# An antibody Fv against the C-terminal domain of Spo0A

The target is the C-terminal region of a sporulation initiation factor Spo0A, from an unclassified Caudoviricetes virus. The site spans two helices, the loop between them and the end of the chain.

Target sequence: MNNRDEIKQELIGLGFNVNSKGIAYFIDAIEYIKENTLEWETMTIYEFIAKKHNSTISRVERTMRFAIEPAIKNIQEKYRYYYKINTSKFLNLIRIQMI

Starting Fv, heavy and light chains: VH: QVQLQESGAELVRPGASVKLSCKASGYTITYYEMNWVKQRPGQGLEWIGNILSVIDNINYNQKFKDKATLTVDKSSNTAYIQLSSPTSEDSAVYYCTRLGRIPSYWGQGTTLTVSA VL: DIQLTQSPALMSASPGEKVTMTCSASSSVKYIYWYQQKPRSSPKPWIYLTSKLTSGVPARFSGSGSGTSYSLTISSMEAEDAATYYCQQYRKGSLTFGGGTKLELK

Residues are numbered sequentially along each chain. All structures and binding outcomes here come from computation, with nothing measured. Each design is built on and compared with the incumbent, the best design so far.

## The heavy chain's first and second loops

Assume heavy-chain Tyr31Arg and light-chain Leu95Gln were introduced. Is binding predicted to drop? Yes, and the starting design stays. Heavy-chain Tyr31 lies against target Phe48 and Lys52, and light-chain Leu95 against target Thr37. The variant cannot be placed reliably, but more polar side chains may suit these contacts poorly, and arginine could repel Lys52.

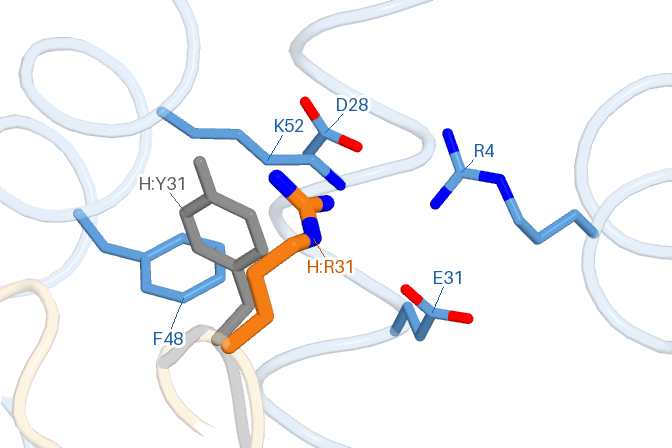
Heavy-chain Tyr31Arg near target Phe48 and Lys52, overlaid on the earlier pose, with the old side chain gray, the new one orange and target residues blue. In every panel, a dashed line is a polar contact in that particular model; a bond that most other predictions lack is treated as absent in the text.

In which direction do heavy-chain Glu33Ala and light-chain Gly93Thr push predicted binding? Downward. Heavy-chain Glu33 hydrogen-bonds along the target's Asn36–Leu38 loop, while light-chain Gly93 only grazes it. Alanine cannot make those side-chain bonds, a plausible cost, though the new pose is uncertain.

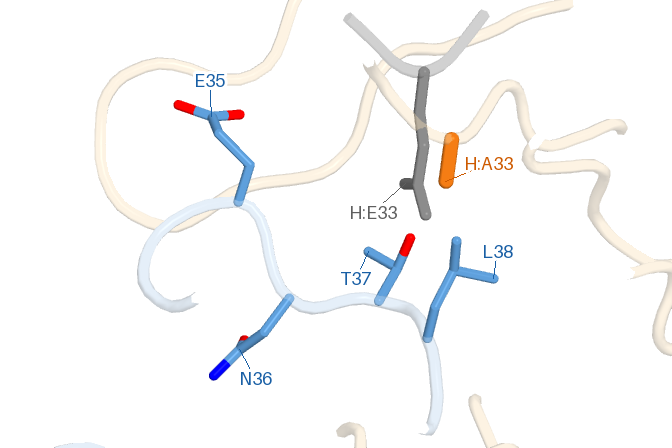
Heavy-chain Glu33Ala beside target Asn36, Thr37 and Leu38.

True or false: a design with heavy-chain Tyr31Leu and Leu52Phe, plus light-chain Lys92Arg and Gly93Ser, is predicted to bind less tightly than the incumbent. True. Heavy-chain Tyr31 and Leu52 both rest on target Phe48, with Leu52 also meeting target Tyr32, and the light-chain Lys92 backbone bonds to target Glu39. Reshaping the aromatic contact may hurt, but no dependable pose emerges to show it.

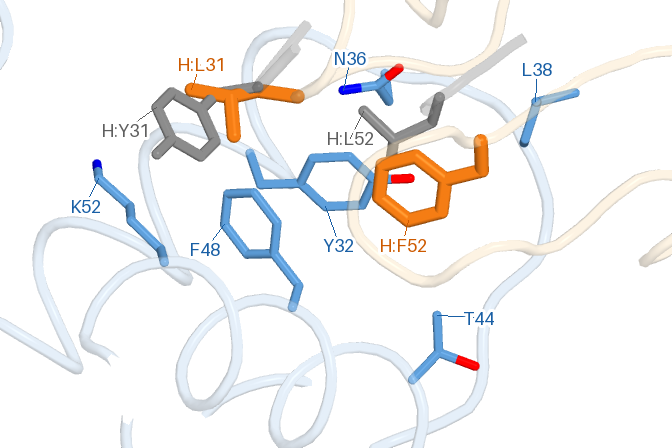
Heavy-chain Leu52Phe and Tyr31Leu near target Tyr32, Phe48 and Lys52.

Suppose heavy-chain Leu52Ile and Ile102Leu are introduced. Is binding expected to fall? Yes. Ile102 merely brushes target Glu35, whereas Leu52 fits against target Tyr32 and Phe48. Isoleucine branches closer to the backbone, so shape may matter at 52, although the variant's placement is unresolved.

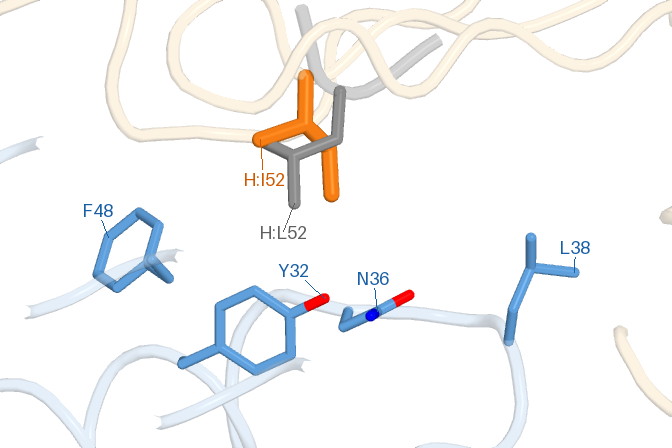
Heavy-chain Leu52Ile beside target Tyr32 and Phe48.

## The charged surface and the target's tail

Which way do heavy-chain Asn57Lys and light-chain Gly93Lys move predicted binding? Upward, and this design becomes the incumbent. Both original residues skim target Leu38. Afterward, light-chain Lys93 still does, heavy-chain Lys57 has no stable partner, and the light-chain Lys92 bond to target Glu39 is gone. These contacts do not explain the gain, though added positive charge may suit the nearby target glutamates.

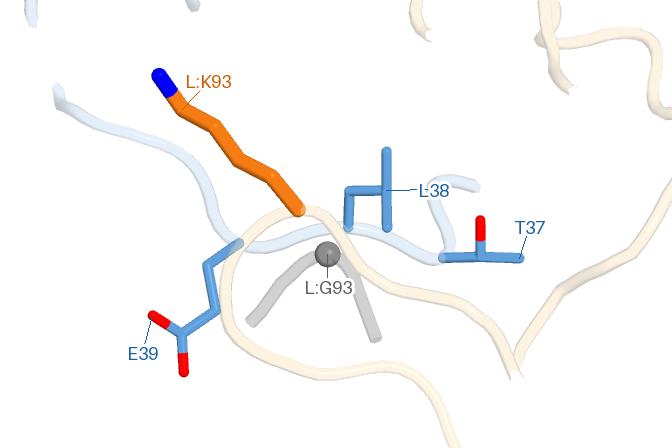
Light-chain Gly93Lys near target Thr37, Leu38 and Glu39.

True or false: heavy-chain Tyr32Asn with Arg98Trp weakens predicted binding. True. In the incumbent, heavy-chain Tyr32 hydrogen-bonds to target Glu31 and leans on Glu35, which forms a salt bridge with heavy-chain Arg98. The variant has no trustworthy pose, but asparagine is shorter than tyrosine and tryptophan is uncharged, so this acidic patch probably loses partners.

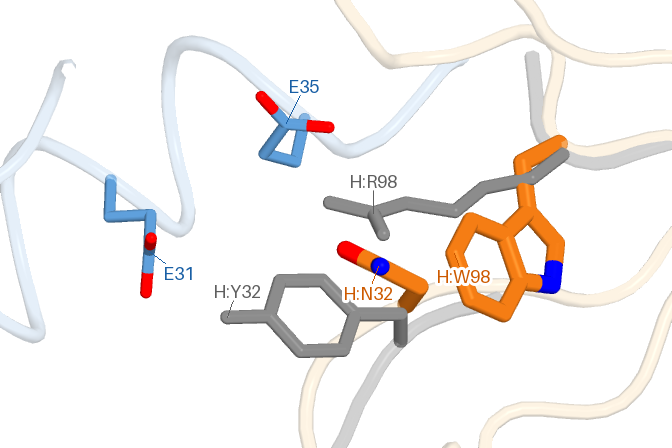
Heavy-chain Tyr32Asn and Arg98Trp near target Glu31 and Glu35, overlaid on the earlier pose.

Assume heavy-chain Arg98Lys and Gly100Asp were introduced. Is binding predicted to drop? Yes, steeply. Lysine keeps the charge that pairs with target Glu35 but lacks arginine's broad hydrogen-bonding tip. Aspartate adds bulk and negative charge where Gly100 sits close to target Lys34, Glu35 and Thr37. Either could be responsible, and the new arrangement is unclear.

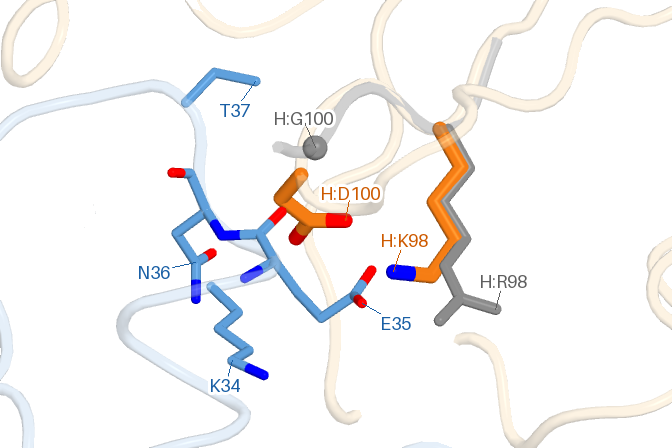
Heavy-chain Gly100Asp and Arg98Lys near target Lys34, Glu35 and Thr37, overlaid on the earlier pose.

In which direction do heavy-chain Val54Gly and light-chain Tyr31Asn push predicted binding? Far downward. Heavy-chain Val54 covers target Phe48 and Lys51, while light-chain Tyr31 lies on target Met98 and Ile99 and bonds to the Ile99 backbone. Shrinking both likely strips packing from separate parts of the site, and the model no longer settles on a pose.

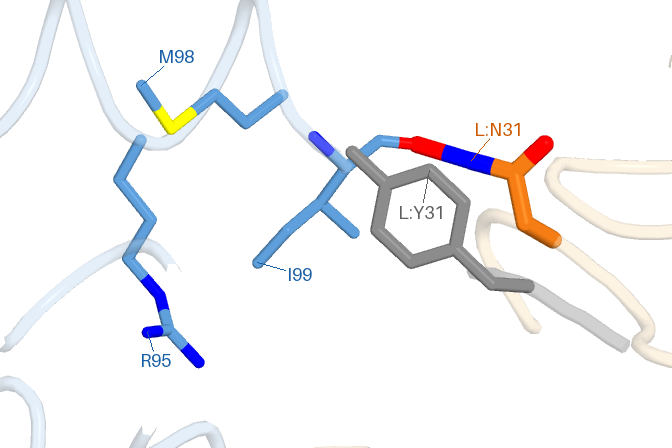
Light-chain Tyr31Asn beside target Arg95, Met98 and Ile99.

True or false: heavy-chain Glu33Lys with Leu99Tyr is predicted to bind less tightly than the incumbent. False; binding is roughly equal, and the incumbent stays. The Fv shifts, and position 33 trades its contacts with target Asn36 and Thr37 for a salt bridge to Glu39. Tyr99 grazes target Leu38 instead of Glu35 and Thr37. Heavy-chain Lys57 gains a bond to target Thr44, while bonds to target Glu31 and Ile99 disappear, so gains and losses may cancel.

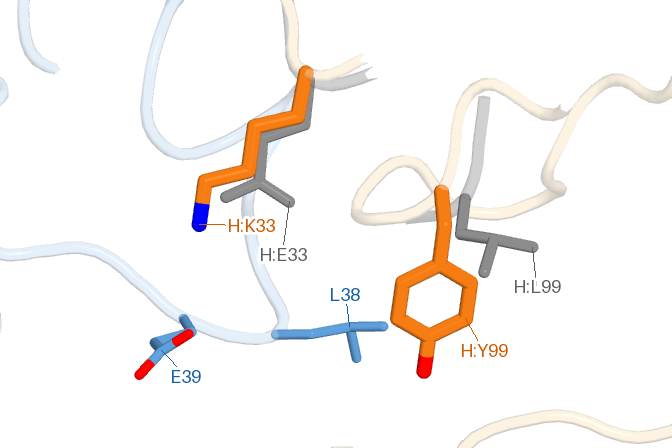
Heavy-chain Glu33Lys and Leu99Tyr near target Leu38 and Glu39, with the old binder overlaid on the new pose.

## Heavy-chain CDR2 and light-chain CDR3

Suppose heavy-chain Asn50Trp and Ile55Gln arrive with light-chain Lys30Trp and Ser94Trp. Is binding expected to fall? Yes, by a wide margin. Heavy-chain Ile55 lies on target Glu47 and Phe48, heavy-chain Asn50 and light-chain Ser94 skirt target Leu38, and light-chain Lys30 touches target Ile99 near the like-charged Arg95. With no credible pose, crowding by tryptophans and lost nonpolar packing at 55 are only possibilities.

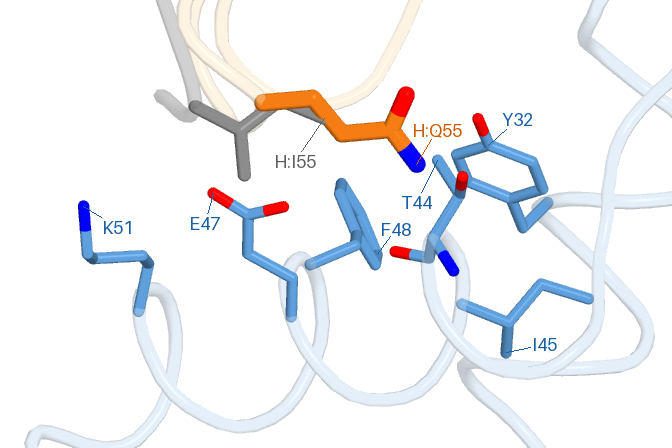
Heavy-chain Ile55Gln near target Glu47, Phe48 and Lys51, overlaid on the earlier pose.

Where does predicted binding go with heavy-chain Asn59Tyr and light-chain Lys92Arg, Lys93Val and Ser94Asp? It stays about level, so none is kept. Heavy-chain Tyr59 rests on target Leu38 as asparagine does. In the light chain, Arg92 and Val93 make fuller contact with target Glu39 and Leu38, respectively, while Asp94 loses its light touch on Leu38. The extra packing may be offset by a more negative charge beside an acidic loop.

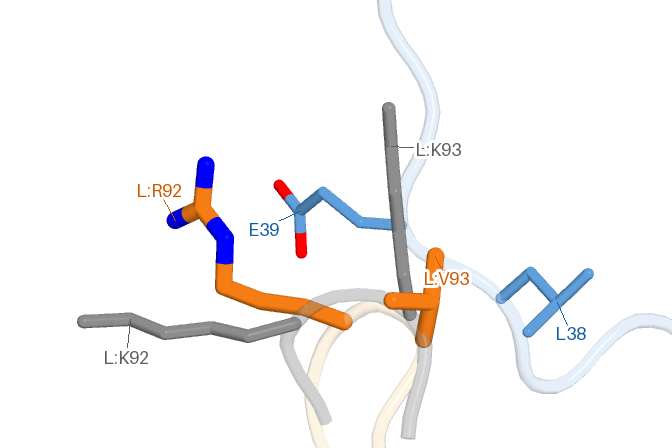
Light-chain Lys92Arg and Lys93Val beside target Leu38 and Glu39.

True or false: heavy-chain Ile102Glu with light-chain Tyr90Arg loosens predicted binding. False; it tightens, and both changes carry forward. Light-chain Tyr90 packs against target Thr37, whereas Arg90 only brushes Thr37 and Lys34. Heavy-chain Glu102 keeps a faint contact with target Glu35 and adds others with Asn3 and Lys34. Such marginal contacts leave the improvement unexplained.

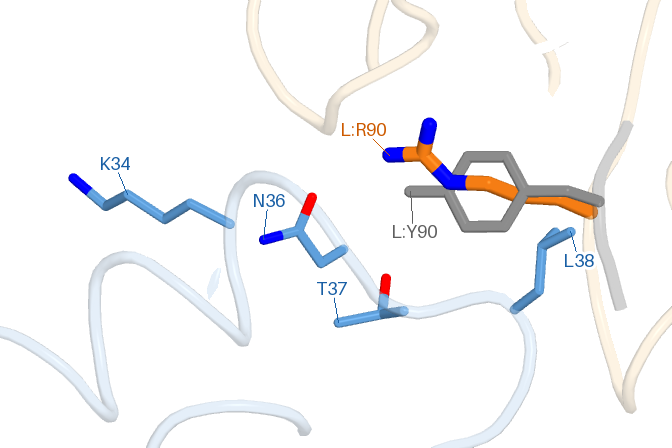
Light-chain Tyr90Arg near target Lys34, Asn36 and Thr37.

Assume heavy-chain Val54Phe and Pro103Val were introduced with light-chain Arg91Gly and Ser94Pro. Is binding predicted to drop? No, it is predicted to rise, making this the incumbent. Heavy-chain Phe54 keeps valine's contacts with target Phe48 and Lys51, takes over Lys52 from heavy-chain Tyr31, and bonds to Lys51 through its backbone. Heavy-chain Lys57 and Glu33 gain bonds to target Thr44 and Tyr32, respectively. The other changed residues make little or no contact, so the ring's wider coverage is a plausible contributor, though it is not tested alone.

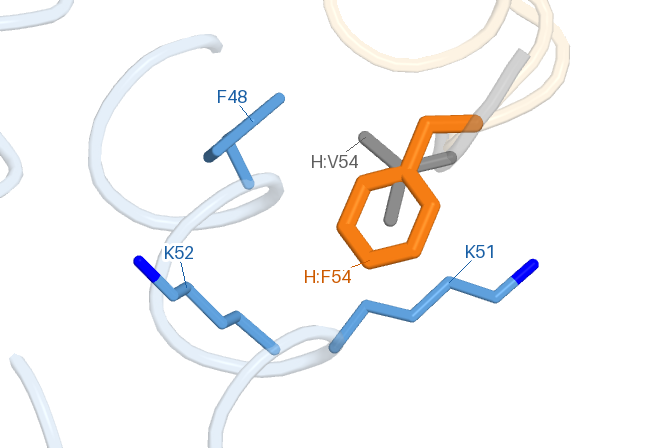
Heavy-chain Val54Phe beside target Phe48, Lys51 and Lys52.

## The target's loop and its flanking helices

In which direction do light-chain Lys93Asn and Leu95Phe push predicted binding? Downward. Lys93 has no steady partner and Asn93 just reaches target Trp40, while Phe95 turns leucine's slight contact with target Thr37 into packing on Thr37 and Trp40. The added contact does not account for the decline; losing positive charge near the acidic loop might.

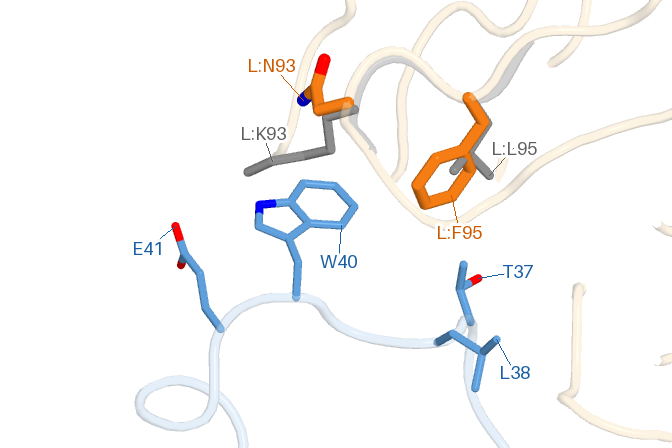
Light-chain Leu95Phe and Lys93Asn near target Thr37, Trp40 and Glu41.

True or false: heavy-chain Phe54Gly with light-chain Gly91Pro is predicted to bind less tightly than the incumbent. True, and by a lot. Light-chain Pro91 exchanges a faint contact with target Trp40 for packing on Leu38 and Glu39 and a backbone bond to Glu39. Heavy-chain Gly54, however, gives up the ring's hold on target Phe48 and Lys52 and scarcely reaches Lys51. Both designs with glycine at 54 fall sharply, suggesting that this position needs a side chain.

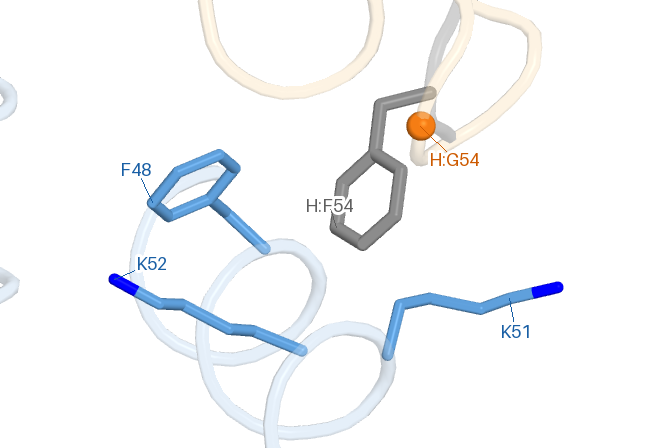
Heavy-chain Phe54Gly beside target Phe48, Lys51 and Lys52.

Suppose light-chain Leu49Gln and Leu95Tyr are introduced. Is binding expected to fall? Yes, sharply. Gln49 reaches target Ile99, where leucine has no lasting contact, and Tyr95 presses more fully on target Thr37. Light-chain Tyr31 and Lys52 also engage Ile99, while heavy-chain Lys57 stops packing on target Thr44. The contacts give no clear reason for so large a loss.

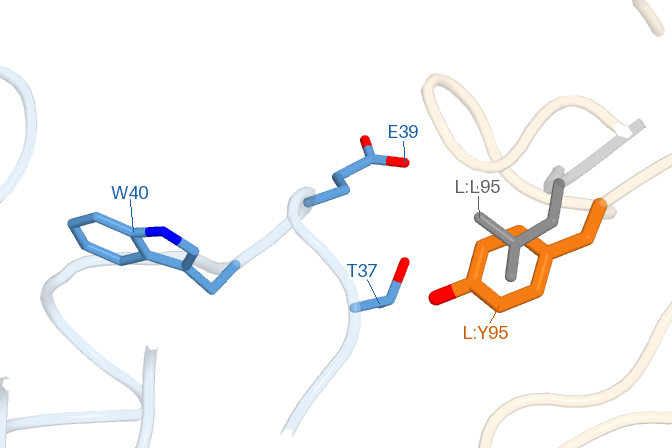
Light-chain Leu95Tyr near target Thr37, Glu39 and Trp40.

Which way do heavy-chain Tyr32Arg and light-chain Gly91Tyr move predicted binding? Strongly upward, and both are kept. Heavy-chain Arg32 lies against target Glu35 as tyrosine does, now with a complementary charge. Light-chain Tyr91 packs on target Trp40, which glycine hardly reaches. Heavy-chain Glu33 loses its bond to target Tyr32 but engages Thr37 and Leu38 more closely, and heavy-chain Asn35 gains a bond to Thr37. Charge matching and aromatic packing may both help.

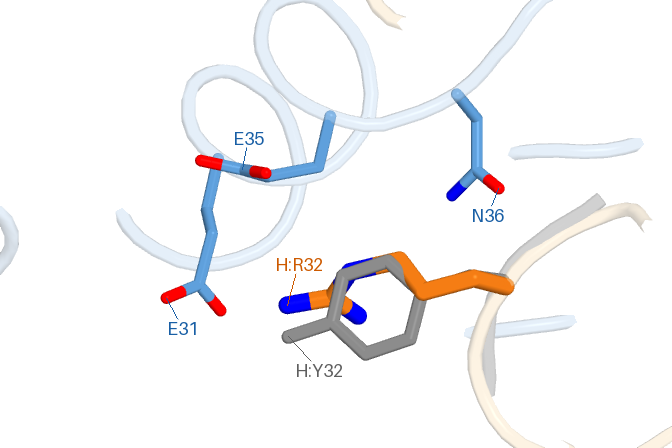
Heavy-chain Tyr32Arg near target Glu31, Glu35 and Asn36.

## The interface as a whole

This last design is the overall best, with a confidently modelled interface and far better predicted binding than the start. It carries heavy-chain Tyr32Arg, Val54Phe, Asn57Lys, Ile102Glu and Pro103Val, and light-chain Tyr90Arg, Arg91Tyr, Gly93Lys and Ser94Pro.

Final sequence: VH: QVQLQESGAELVRPGASVKLSCKASGYTITYREMNWVKQRPGQGLEWIGNILSFIDKINYNQKFKDKATLTVDKSSNTAYIQLSSPTSEDSAVYYCTRLGREVSYWGQGTTLTVSA VL: DIQLTQSPALMSASPGEKVTMTCSASSSVKYIYWYQQKPRSSPKPWIYLTSKLTSGVPARFSGSGSGTSYSLTISSMEAEDAATYYCQQRYKKPLTFGGGTKLELK

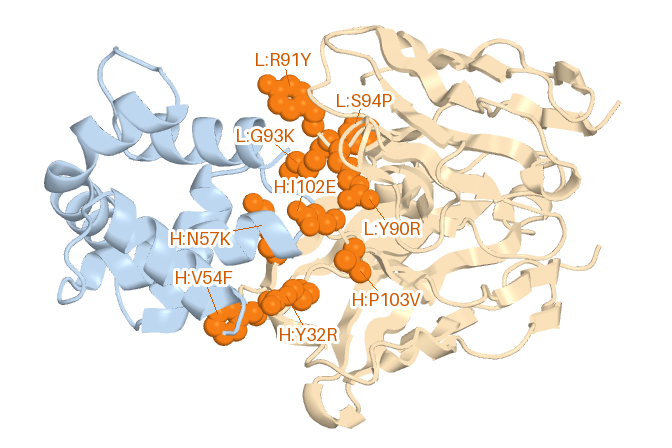
The final complex, with the target pale blue, the binder pale orange and side chains that differ from the start as orange spheres.

What does this target want from a binder? Since every change comes with others, individual preferences remain inferences. The predictions favor aromatic and nonpolar cover around target Phe48, from heavy-chain Tyr31, Leu52, Phe54 and Ile55. They also favor light-chain tyrosines at 91, against target Trp40, and at 31, against Trp40 and Ile99.

Positive side chains suit the target's glutamates in the final model. Heavy-chain Arg32 and Arg98 meet Glu35, heavy-chain Arg101 pairs with Glu39, and heavy-chain Lys57 and light-chain Lys93 pair with Glu41. The target's Asn36–Leu38 loop takes hydrogen bonds from heavy-chain Glu33, Asn35 and the Leu99 backbone, although a design with lysine at 33 holds level in a shifted pose.

The predictions argue against glycine at heavy-chain 54, alanine at heavy-chain 33, an acid at heavy-chain 100 and introducing several tryptophans at once. They also favor leaving heavy-chain Tyr31, Leu52 and Arg98 and light-chain Tyr31 and Leu95 in place, since every design that replaces one of them fares worse.